The target is a lipocalin-like domain-containing protein from Cytophagales: MKHVVLLLSLLLVLACSKSDDTVSPNNLIGTWRLITYCKPASSSTCMTVDVPSNKGVFITFNYAGEFNEFYENTKPVEYSFLGCFGGNYKTEGNNIRIMAACMSSMNGKLIPLLSLTGNRLVLNPYSTGEYVFIRR

The starting binder is a nanobody: EVQLVESGGGLVQPGGSLRLSCAASGFTIASFLNSWVRQAPGKGLEWIGRINTNGVTAYNPSLKSLVTISRDNSKNTLYLQMNSLRAEDTATYYCATVSISGDPFDPPYWGQGTTVTVSS

Structure prediction before any mutation:
Amino acid sequence: MKHVVLLLSLLLVLACSKSDDTVSPNNLIGTWRLITYCKPASSSTCMTVDVPSNKGVFITFNYAGEFNEFYENTKPVEYSFLGCFGGNYKTEGNNIRIMAACMSSMNGKLIPLLSLTGNRLVLNPYSTGEYVFIRR
Amino acid sequence: EVQLVESGGGLVQPGGSLRLSCAASGFTIASFLNSWVRQAPGKGLEWIGRINTNGVTAYNPSLKSLVTISRDNSKNTLYLQMNSLRAEDTATYYCATVSISGDPFDPPYWGQGTTVTVSS
């Protein structure tokens, strides 16, 4: 009796939520604000950059598999993630593959996903240092 | 040393045409994939199109009939031809290059942008 009721409750919860139906990166969906990053300076070095609070660099991931990057009160030469706009993405283990229109490769760019929580995202797109985001 | 400089922006009437230039220095622009992008006031960046090292272009489908990307390798310069301009084409226009050497550590190079205002 109790075990049957628990099984039905678990099935109903799983059936009622698309984002909750996945064990892995359902937290990725949404809009993320870039707050600090290690901007590549030469082949293997980077320089830490903090994005001012009055400037916005945002990336989005949606359920349709679309990736976007957009800017408020700034431009890509000042602050950016990829600077590579819209395209598609796919999660691949502990990585995100981004296939944006500005990329030369049909397979896109494989980006290490270093941390993902409900409010924090850390990526390493250039293998030189962390790009740290907070959920919008 | 490495620079991209956009030029050719300004005020243009609706229905008019404009050619933007992107002059590269400190590197060979033909060795990279080159893109044009724009940002209208209060909006996000919008991809316009690209040209690869072989001269093959691809465009944003919503803009394809209005724009043409070309490159003059002897001048190390990328061009964006825009026709039938509308008020909604008012934006800052940027060029960018992406390393195609296969080095995943090279970020894109960006210009500072040139502003196009479409107004009567």
């Amino acid at each position: 009796m109790k075990h049957v009721v628990l099984l039905l409750s678990l099935l109903l919860v799983l059936a009622c939520s698309k984002s909750d139906d996945t064990v892995s990166p359902n937290n990725l969906i949404g809009t993320w604000r870039l707050i600090t990053y290690c901007k590549p300076a030469s082949s293997s070095t980077c320089m830490t950059v903090d994005v001012p609070s009055n400037k916005g660099v945002f990336i989005t991931f949606n359920y349709a598999g679309e990736f976007n990057e957009f800017y408020e009160n700034t431009k890509p030469v000042e602050y950016s993630f990829l600077g590579c706009f819209g395209g598609n993405y796919k999660t691949e283990g502990n990585n995100i593959r981004i296939m944006a229109a500005c990329m030369s490769s049909m397979n896109g760019k494989l980006i290490p996903l270093l941390s993902l929580t409900g409010n924090r995202l850390v990526l390493n797109p250039y293998s030189t240092g962390e790009y740290v985001f907070i959920r919008r | 040393e490495v620079q991209l400089v956009e030029s050719g922006g300004g005020l243009v009437q609706p229905g008019g045409s404009l050619r933007l230039s992107c002059a590269a220095s400190g590197f060979t622009i033909a060795s990279f994939l080159n893109s044009w992008v724009r940002q209208a006031p209060g909006k996000g960046l919008e991809w316009i199109g690209r040209i690869n090292t072989n001269g093959v272009t691809a465009y944003n489908p919503s803009l394809k009939s209005l724009v043409t990307i070309s490159r003059d390798n002897s001048k190390n310069t990328l061009y964006l031809q825009m026709n039938s301009l509308r008020a909604e084409d008012t934006a800052t226009y940027y060029c960018a290059t992406v390393s195609i050497s296969g080095d995943p550590f090279d970020p894109p190079y960006w210009g500072q942008g040139t502003t196009v205002t479409v107004s009567s």

The site includes target strand residues Lys39, Pro40 and Asn68 to Tyr71, helical Pro76 and Val77, and loops bearing Lys75, Ser80 to Phe85, Ala101 to Ser104 and Tyr126. All structures and binding outcomes here are computed predictions, not measurements. Numbering runs sequentially along each chain rather than following an antibody scheme. Each variant mutates the parent sequence, meaning the best binder so far, and is compared with it.

What happens on changing valine 98 to glutamate in CDR3?

Result: Predicted binding is improved. The starting nanobody cannot be placed reliably on the target, whereas this variant docks with Glu98 at the edge of target Cys102, Met103 and Ser104. A polar side chain may suit this loop, though such light contacts explain little. The variant becomes the parent sequence.

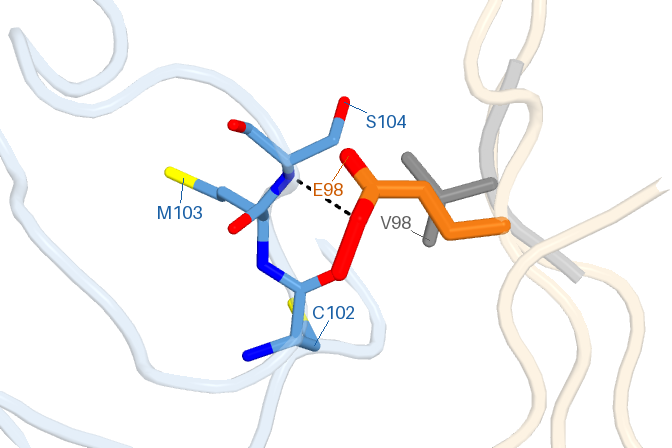
Valine 98 to glutamate beside target Cys102, Met103 and Ser104, with the old side chain gray, the new one orange and target residues blue. In every panel, a dashed line is a polar contact in that particular model; only those that persist from model to model count as bonds in the text.

What follows from pairing glutamate 98 to aspartate with proline 104 to arginine in CDR3?

Result: The pair is expected to reduce affinity greatly. In the parent, Glu98 grazes target Cys102 to Ser104 and Pro104 grazes target Lys109; the variant has no reliable placement. Shorter reach or charge repulsion could contribute.

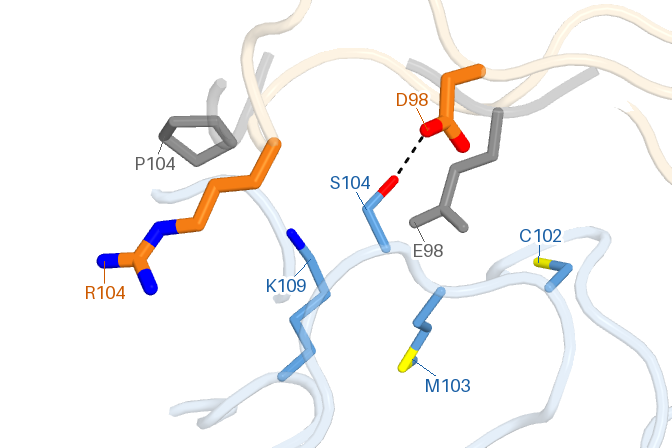
Glutamate 98 to aspartate and proline 104 to arginine, with target Cys102, Met103, Ser104 and Lys109.

How does CDR3 respond to glutamate 98 to tryptophan plus phenylalanine 105 to methionine?

Result: Predicted binding is sharply reduced, and no dependable complex emerges. Tryptophan may crowd the target loop that Glu98 borders, while methionine removes the ring lying against target Tyr126 and Ser127. Their effects cannot be separated.

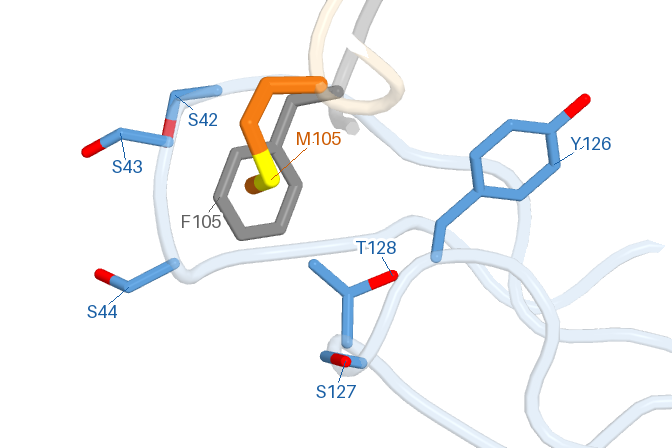
Phenylalanine 105 to methionine, with target Ser42 to Ser44 and Tyr126 to Thr128.

What about serine 99 to tyrosine with proline 104 to tryptophan, also in CDR3?

Result: This is predicted to impair binding severely. Ser99 has no lasting contact and Pro104 only brushes target Lys109, yet docking becomes uncertain. The two large rings may disturb the shape of CDR3.

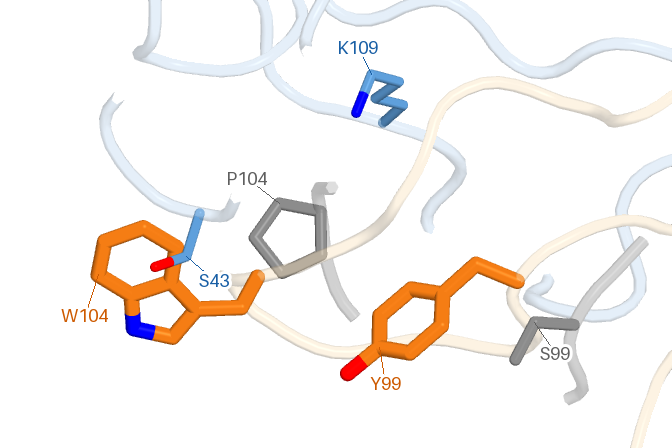
Serine 99 to tyrosine and proline 104 to tryptophan, with target Ser43 and Lys109.

What does proline 108 to glutamine do in CDR3?

Result: It is predicted to be strongly deleterious. Pro108 rests against target Leu82 and Gly83, while the Gln108 variant has no convincing binding mode. A flexible, polar amide probably suits this nonpolar patch poorly.

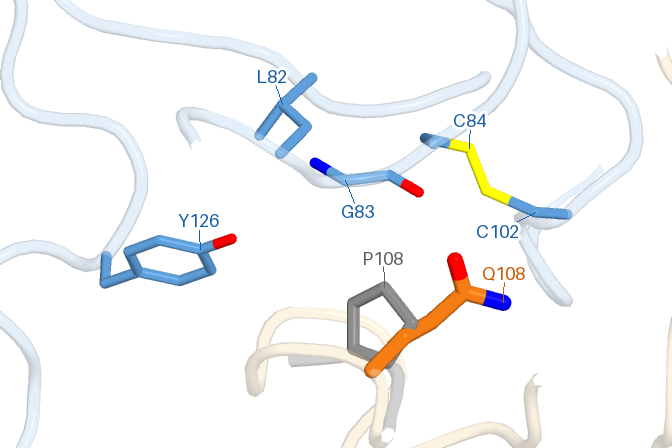
Proline 108 to glutamine, with target Leu82, Gly83, Cys84, Cys102 and Tyr126.

How does serine 35 to methionine in CDR1 fare?

Result: A large reduction in affinity is expected. The small Ser35 fits against target Phe85, and with methionine the complex is no longer modelled reliably. There may be too little room for a long side chain.

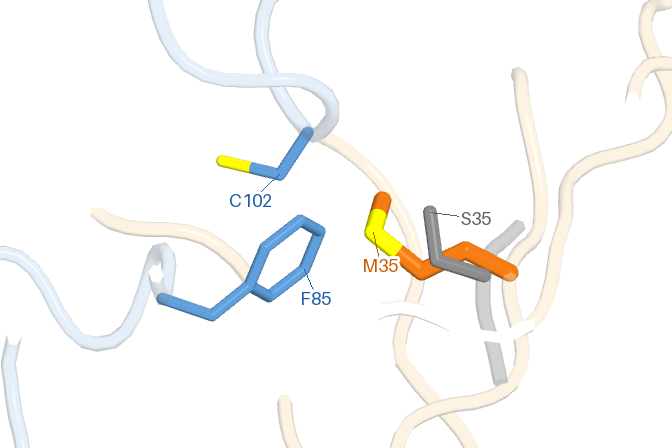
Serine 35 to methionine, with target Phe85 and Cys102.

What is the effect of proline 104 to arginine alone?

Result: Predicted binding is greatly reduced, so this mutation can unsettle the docking without help from Asp98. Arginine brings positive charge to a position bordering target Lys109 and removes proline's backbone constraint. Either could matter.

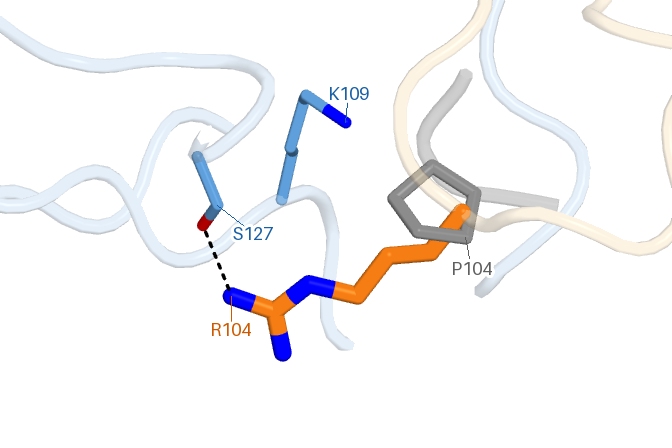
Proline 104 to arginine, with target Lys109 and Ser127.

What comes of changing glutamate 98 to leucine?

Result: The mutation is predicted to diminish binding. Leu98 presses against target Cys102, which glutamate only grazes, but framework Leu45 loses its packing with target Glu69. Closer nonpolar contact apparently does not make up for the carboxylate.

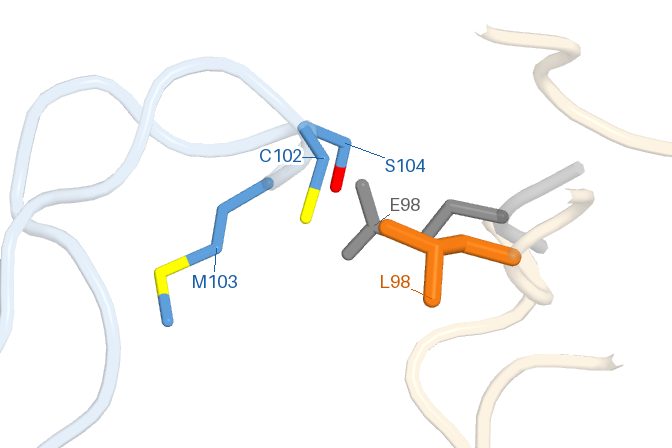
Glutamate 98 to leucine, with target Cys102, Met103 and Ser104.

And glutamate 98 to phenylalanine?

Result: This is expected to reduce affinity markedly. The light contacts with target Cys102 to Ser104 give way to an uncertain placement. As with the tryptophan variant, a rigid ring may be too bulky here.

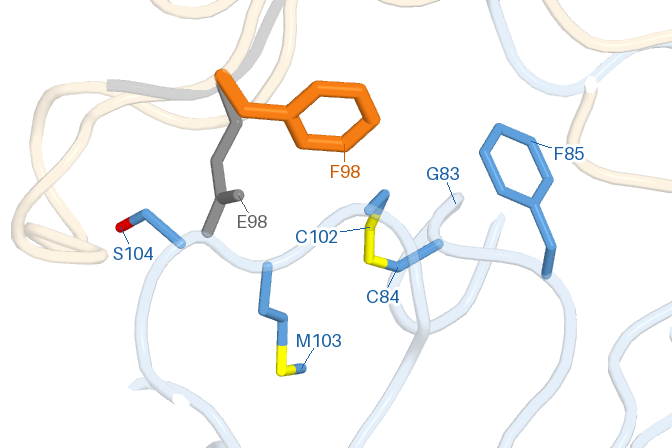
Glutamate 98 to phenylalanine, with target Gly83 to Phe85 and Cys102 to Ser104.

What does isoleucine 100 to leucine do in CDR3?

Result: Predicted binding is reduced. Neither residue keeps contact with the target, and binder Phe105 actually gains packing and a backbone hydrogen bond with target Lys109. The contacts do not explain the decline.

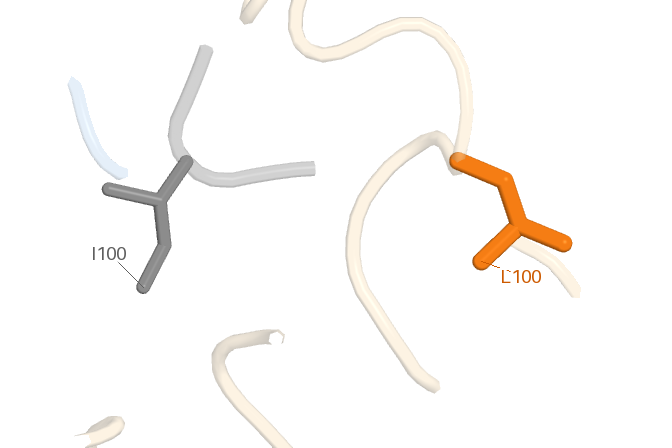
Isoleucine 100 to leucine, with the old binder overlaid on the new pose and no target residue near enough to draw.

How does proline 107 to phenylalanine in CDR3 affect binding?

Result: It is predicted to be highly deleterious. Pro107 lies against target Tyr126, a common pairing of proline with an aromatic ring. Phe107 leaves no trustworthy complex, perhaps because both that fit and the loop's shape are disrupted.

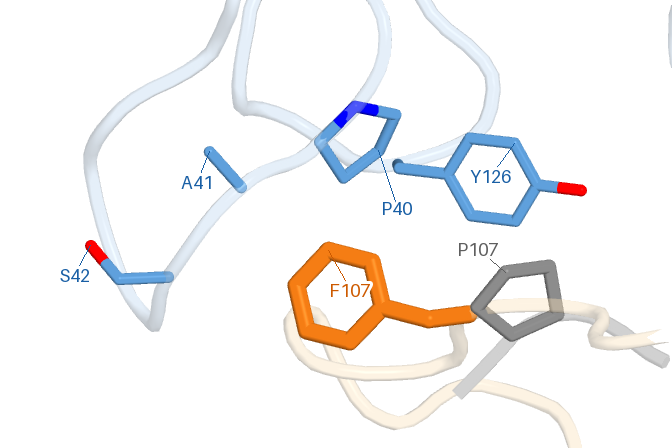
Proline 107 to phenylalanine, with target Pro40, Ala41, Ser42 and Tyr126.

How does proline 108 to phenylalanine affect binding?

Result: It is predicted to boost binding greatly. Where proline meets target Leu82 and Gly83, Phe108 covers Gly83, Cys84 and Cys102, plausibly bridging two loops with its broad nonpolar face. Binder Glu98 now packs against target Ser104, and framework Trp110 trades target Gly83 for packing and a hydrogen bond with Ser80. Phe108 joins Glu98 in the parent sequence.

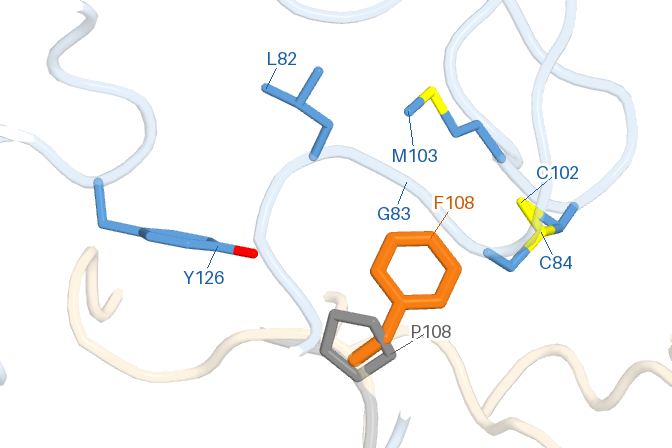
Proline 108 to phenylalanine, with target Leu82 to Cys84, Cys102, Met103 and Tyr126.

What follows from phenylalanine 105 to glycine?

Result: The mutation is predicted to impair binding. In this parent, Phe105 sits against target Ser42, Ser43 and Thr128, whereas Gly105 merely skims Tyr126. Losing the ring removes packing surface and may loosen CDR3.

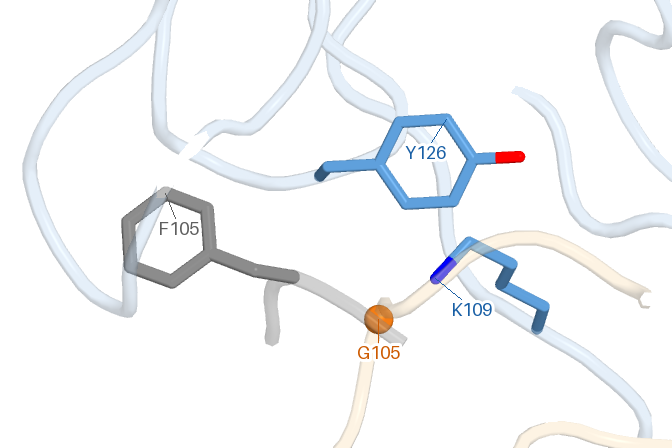
Phenylalanine 105 to glycine, with target Lys109 and Tyr126 and the old binder overlaid on the new pose.

What happens with serine 35 to aspartate?

Result: Predicted binding is much reduced. Ser35 now only brushes target Cys102, while Asp35 meets Phe85, probably a costly setting for a charge. Binder Leu45 loses its packing with target Phe85, and Glu98 loses its packing with target Met103 and its hydrogen bond to the Ser104 backbone. New contacts from Phe105 to target Tyr126 and from Trp110 to target Gly83 do not compensate.

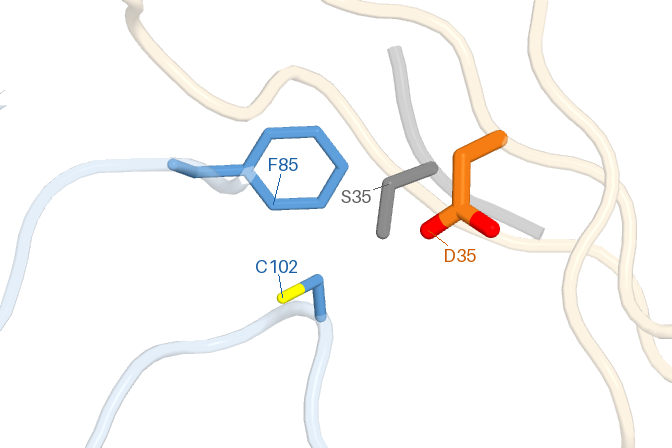
Serine 35 to aspartate, with target Phe85 and Cys102.

What comes of phenylalanine 32 to histidine in CDR1 together with aspartate 106 to proline in CDR3?

Result: The pair is expected to enhance affinity. Neither position contacts the target consistently, before or after, but their neighbors gain packing: Leu33 with target Met103, and Phe105 with target Lys39 and Tyr126. The effect may be indirect, through loop shape, and neither mutation can be credited alone. Both enter the parent sequence.

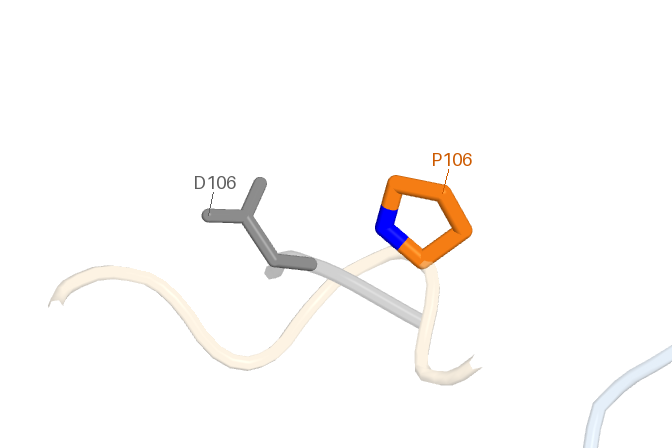
Aspartate 106 to proline, with no target residue near enough to draw.

How does threonine 53 to serine in CDR2 fare alongside phenylalanine 108 to aspartate?

Result: Together they are predicted to diminish binding severely. Position 53 has no lasting contact either way, while Asp108 gives up the ring's contacts with target Gly83, Cys84, Cys102 and Met103. The binder shifts: Trp110 gains target Gly83, but Leu33 leaves target Cys102 to Ser104. A charge facing this nonpolar patch is the likelier cause, though it is not tested alone.

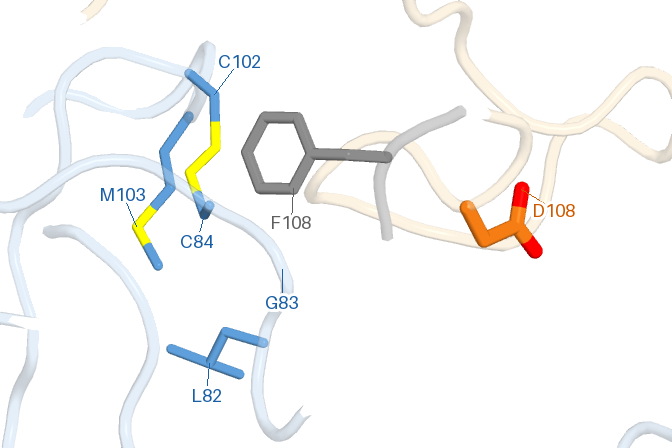
Phenylalanine 108 to aspartate, with target Leu82 to Cys84, Cys102 and Met103.

What about phenylalanine 105 to alanine with phenylalanine 108 to tyrosine?

Result: Predicted binding is greatly reduced. Ala105 keeps target Tyr126 but loses Lys39 and Pro40. Tyr108 hydrogen-bonds to the backbone of target Cys102, yet its packing narrows to that residue. Binder Val37 and Trp110 gain target Phe85, while Leu33 loses target Cys102 and Met103, and Leu45 its backbone hydrogen bond to target Asn68. Either mutation may be responsible.

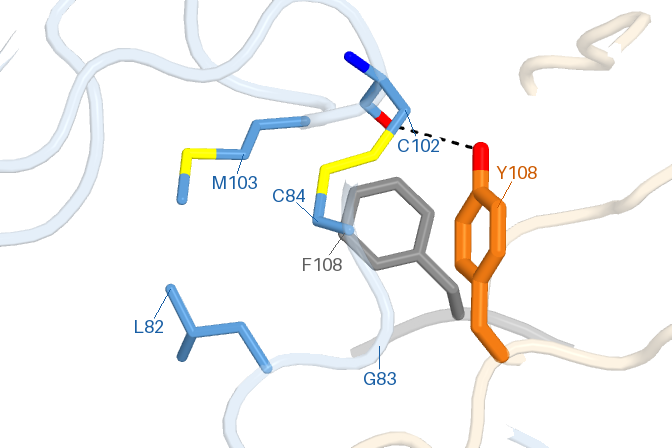
Phenylalanine 108 to tyrosine, with target Leu82 to Cys84, Cys102 and Met103.

What is the effect of phenylalanine 108 to leucine?

Result: It is predicted to be strongly deleterious. Leu108 retains target Cys102 but not Gly83, Cys84 or Met103. Binder Val37 and Trp110 gain contacts with target Phe85 and Gly83, respectively, but Leu33 loses target Met103, Phe105 loses target Lys39, and Leu45 loses its bond to target Asn68. Hydrophobicity seems insufficient without the ring's breadth.

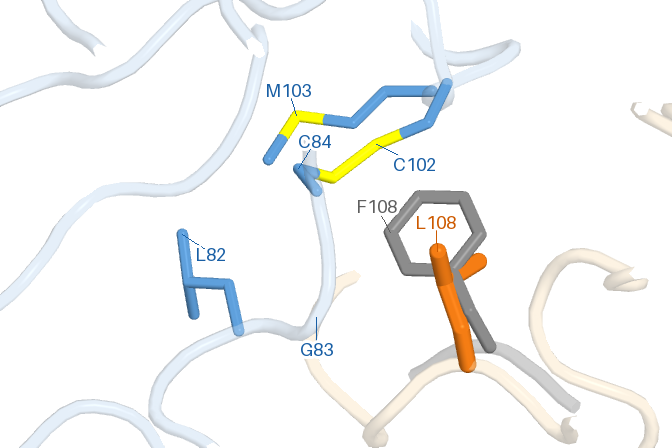
Phenylalanine 108 to leucine, with target Leu82 to Cys84, Cys102 and Met103.

The best design carries His32, Glu98, Pro106 and Phe108, with a confidently modelled interface and predicted binding far better than at the start: EVQLVESGGGLVQPGGSLRLSCAASGFTIASHLNSWVRQAPGKGLEWIGRINTNGVTAYNPSLKSLVTISRDNSKNTLYLQMNSLRAEDTATYYCATESISGDPFPPFYWGQGTTVTVSS

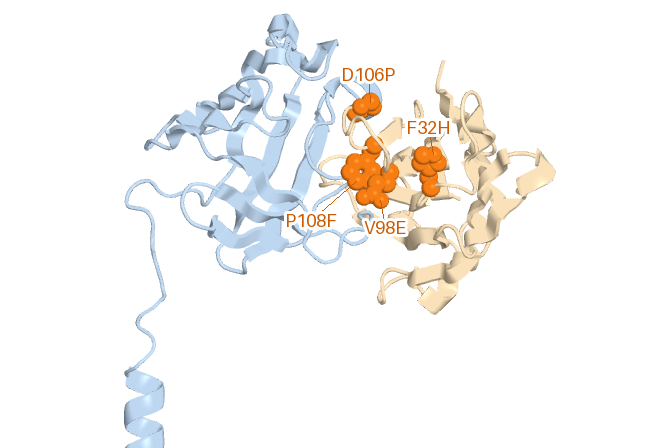
The final complex, with the target pale blue, the binder pale orange and side chains that differ from the start as orange spheres.

The predictions favor phenylalanine at binder position 108, spanning target Gly83, Cys84, Cys102 and Met103, and glutamate at 98, hydrogen-bonding to the side chain and backbone of target Ser104. They also favor a ring at 105 against target Lys39, Pro40 and Tyr126, prolines at 104 and 107, a small, neutral serine at 35, Ile100, and His32 paired with Pro106.

Unmutated residues carry the rest of the modelled interface. Binder Leu33 covers target Cys102 to Ser104, Leu45 and Trp47 meet target Phe85, and Tyr94 and Trp110 meet target Pro76. Binder Gln39, Leu45, Arg50, Trp110 and Gln112 add hydrogen bonds.

The predictions disfavor leucine or phenylalanine at 98, added length or charge at 35, arginine at 104, stripping the side chain from 105, and polar or smaller residues at 108. An extra contact is a poor guide when existing packing is lost elsewhere.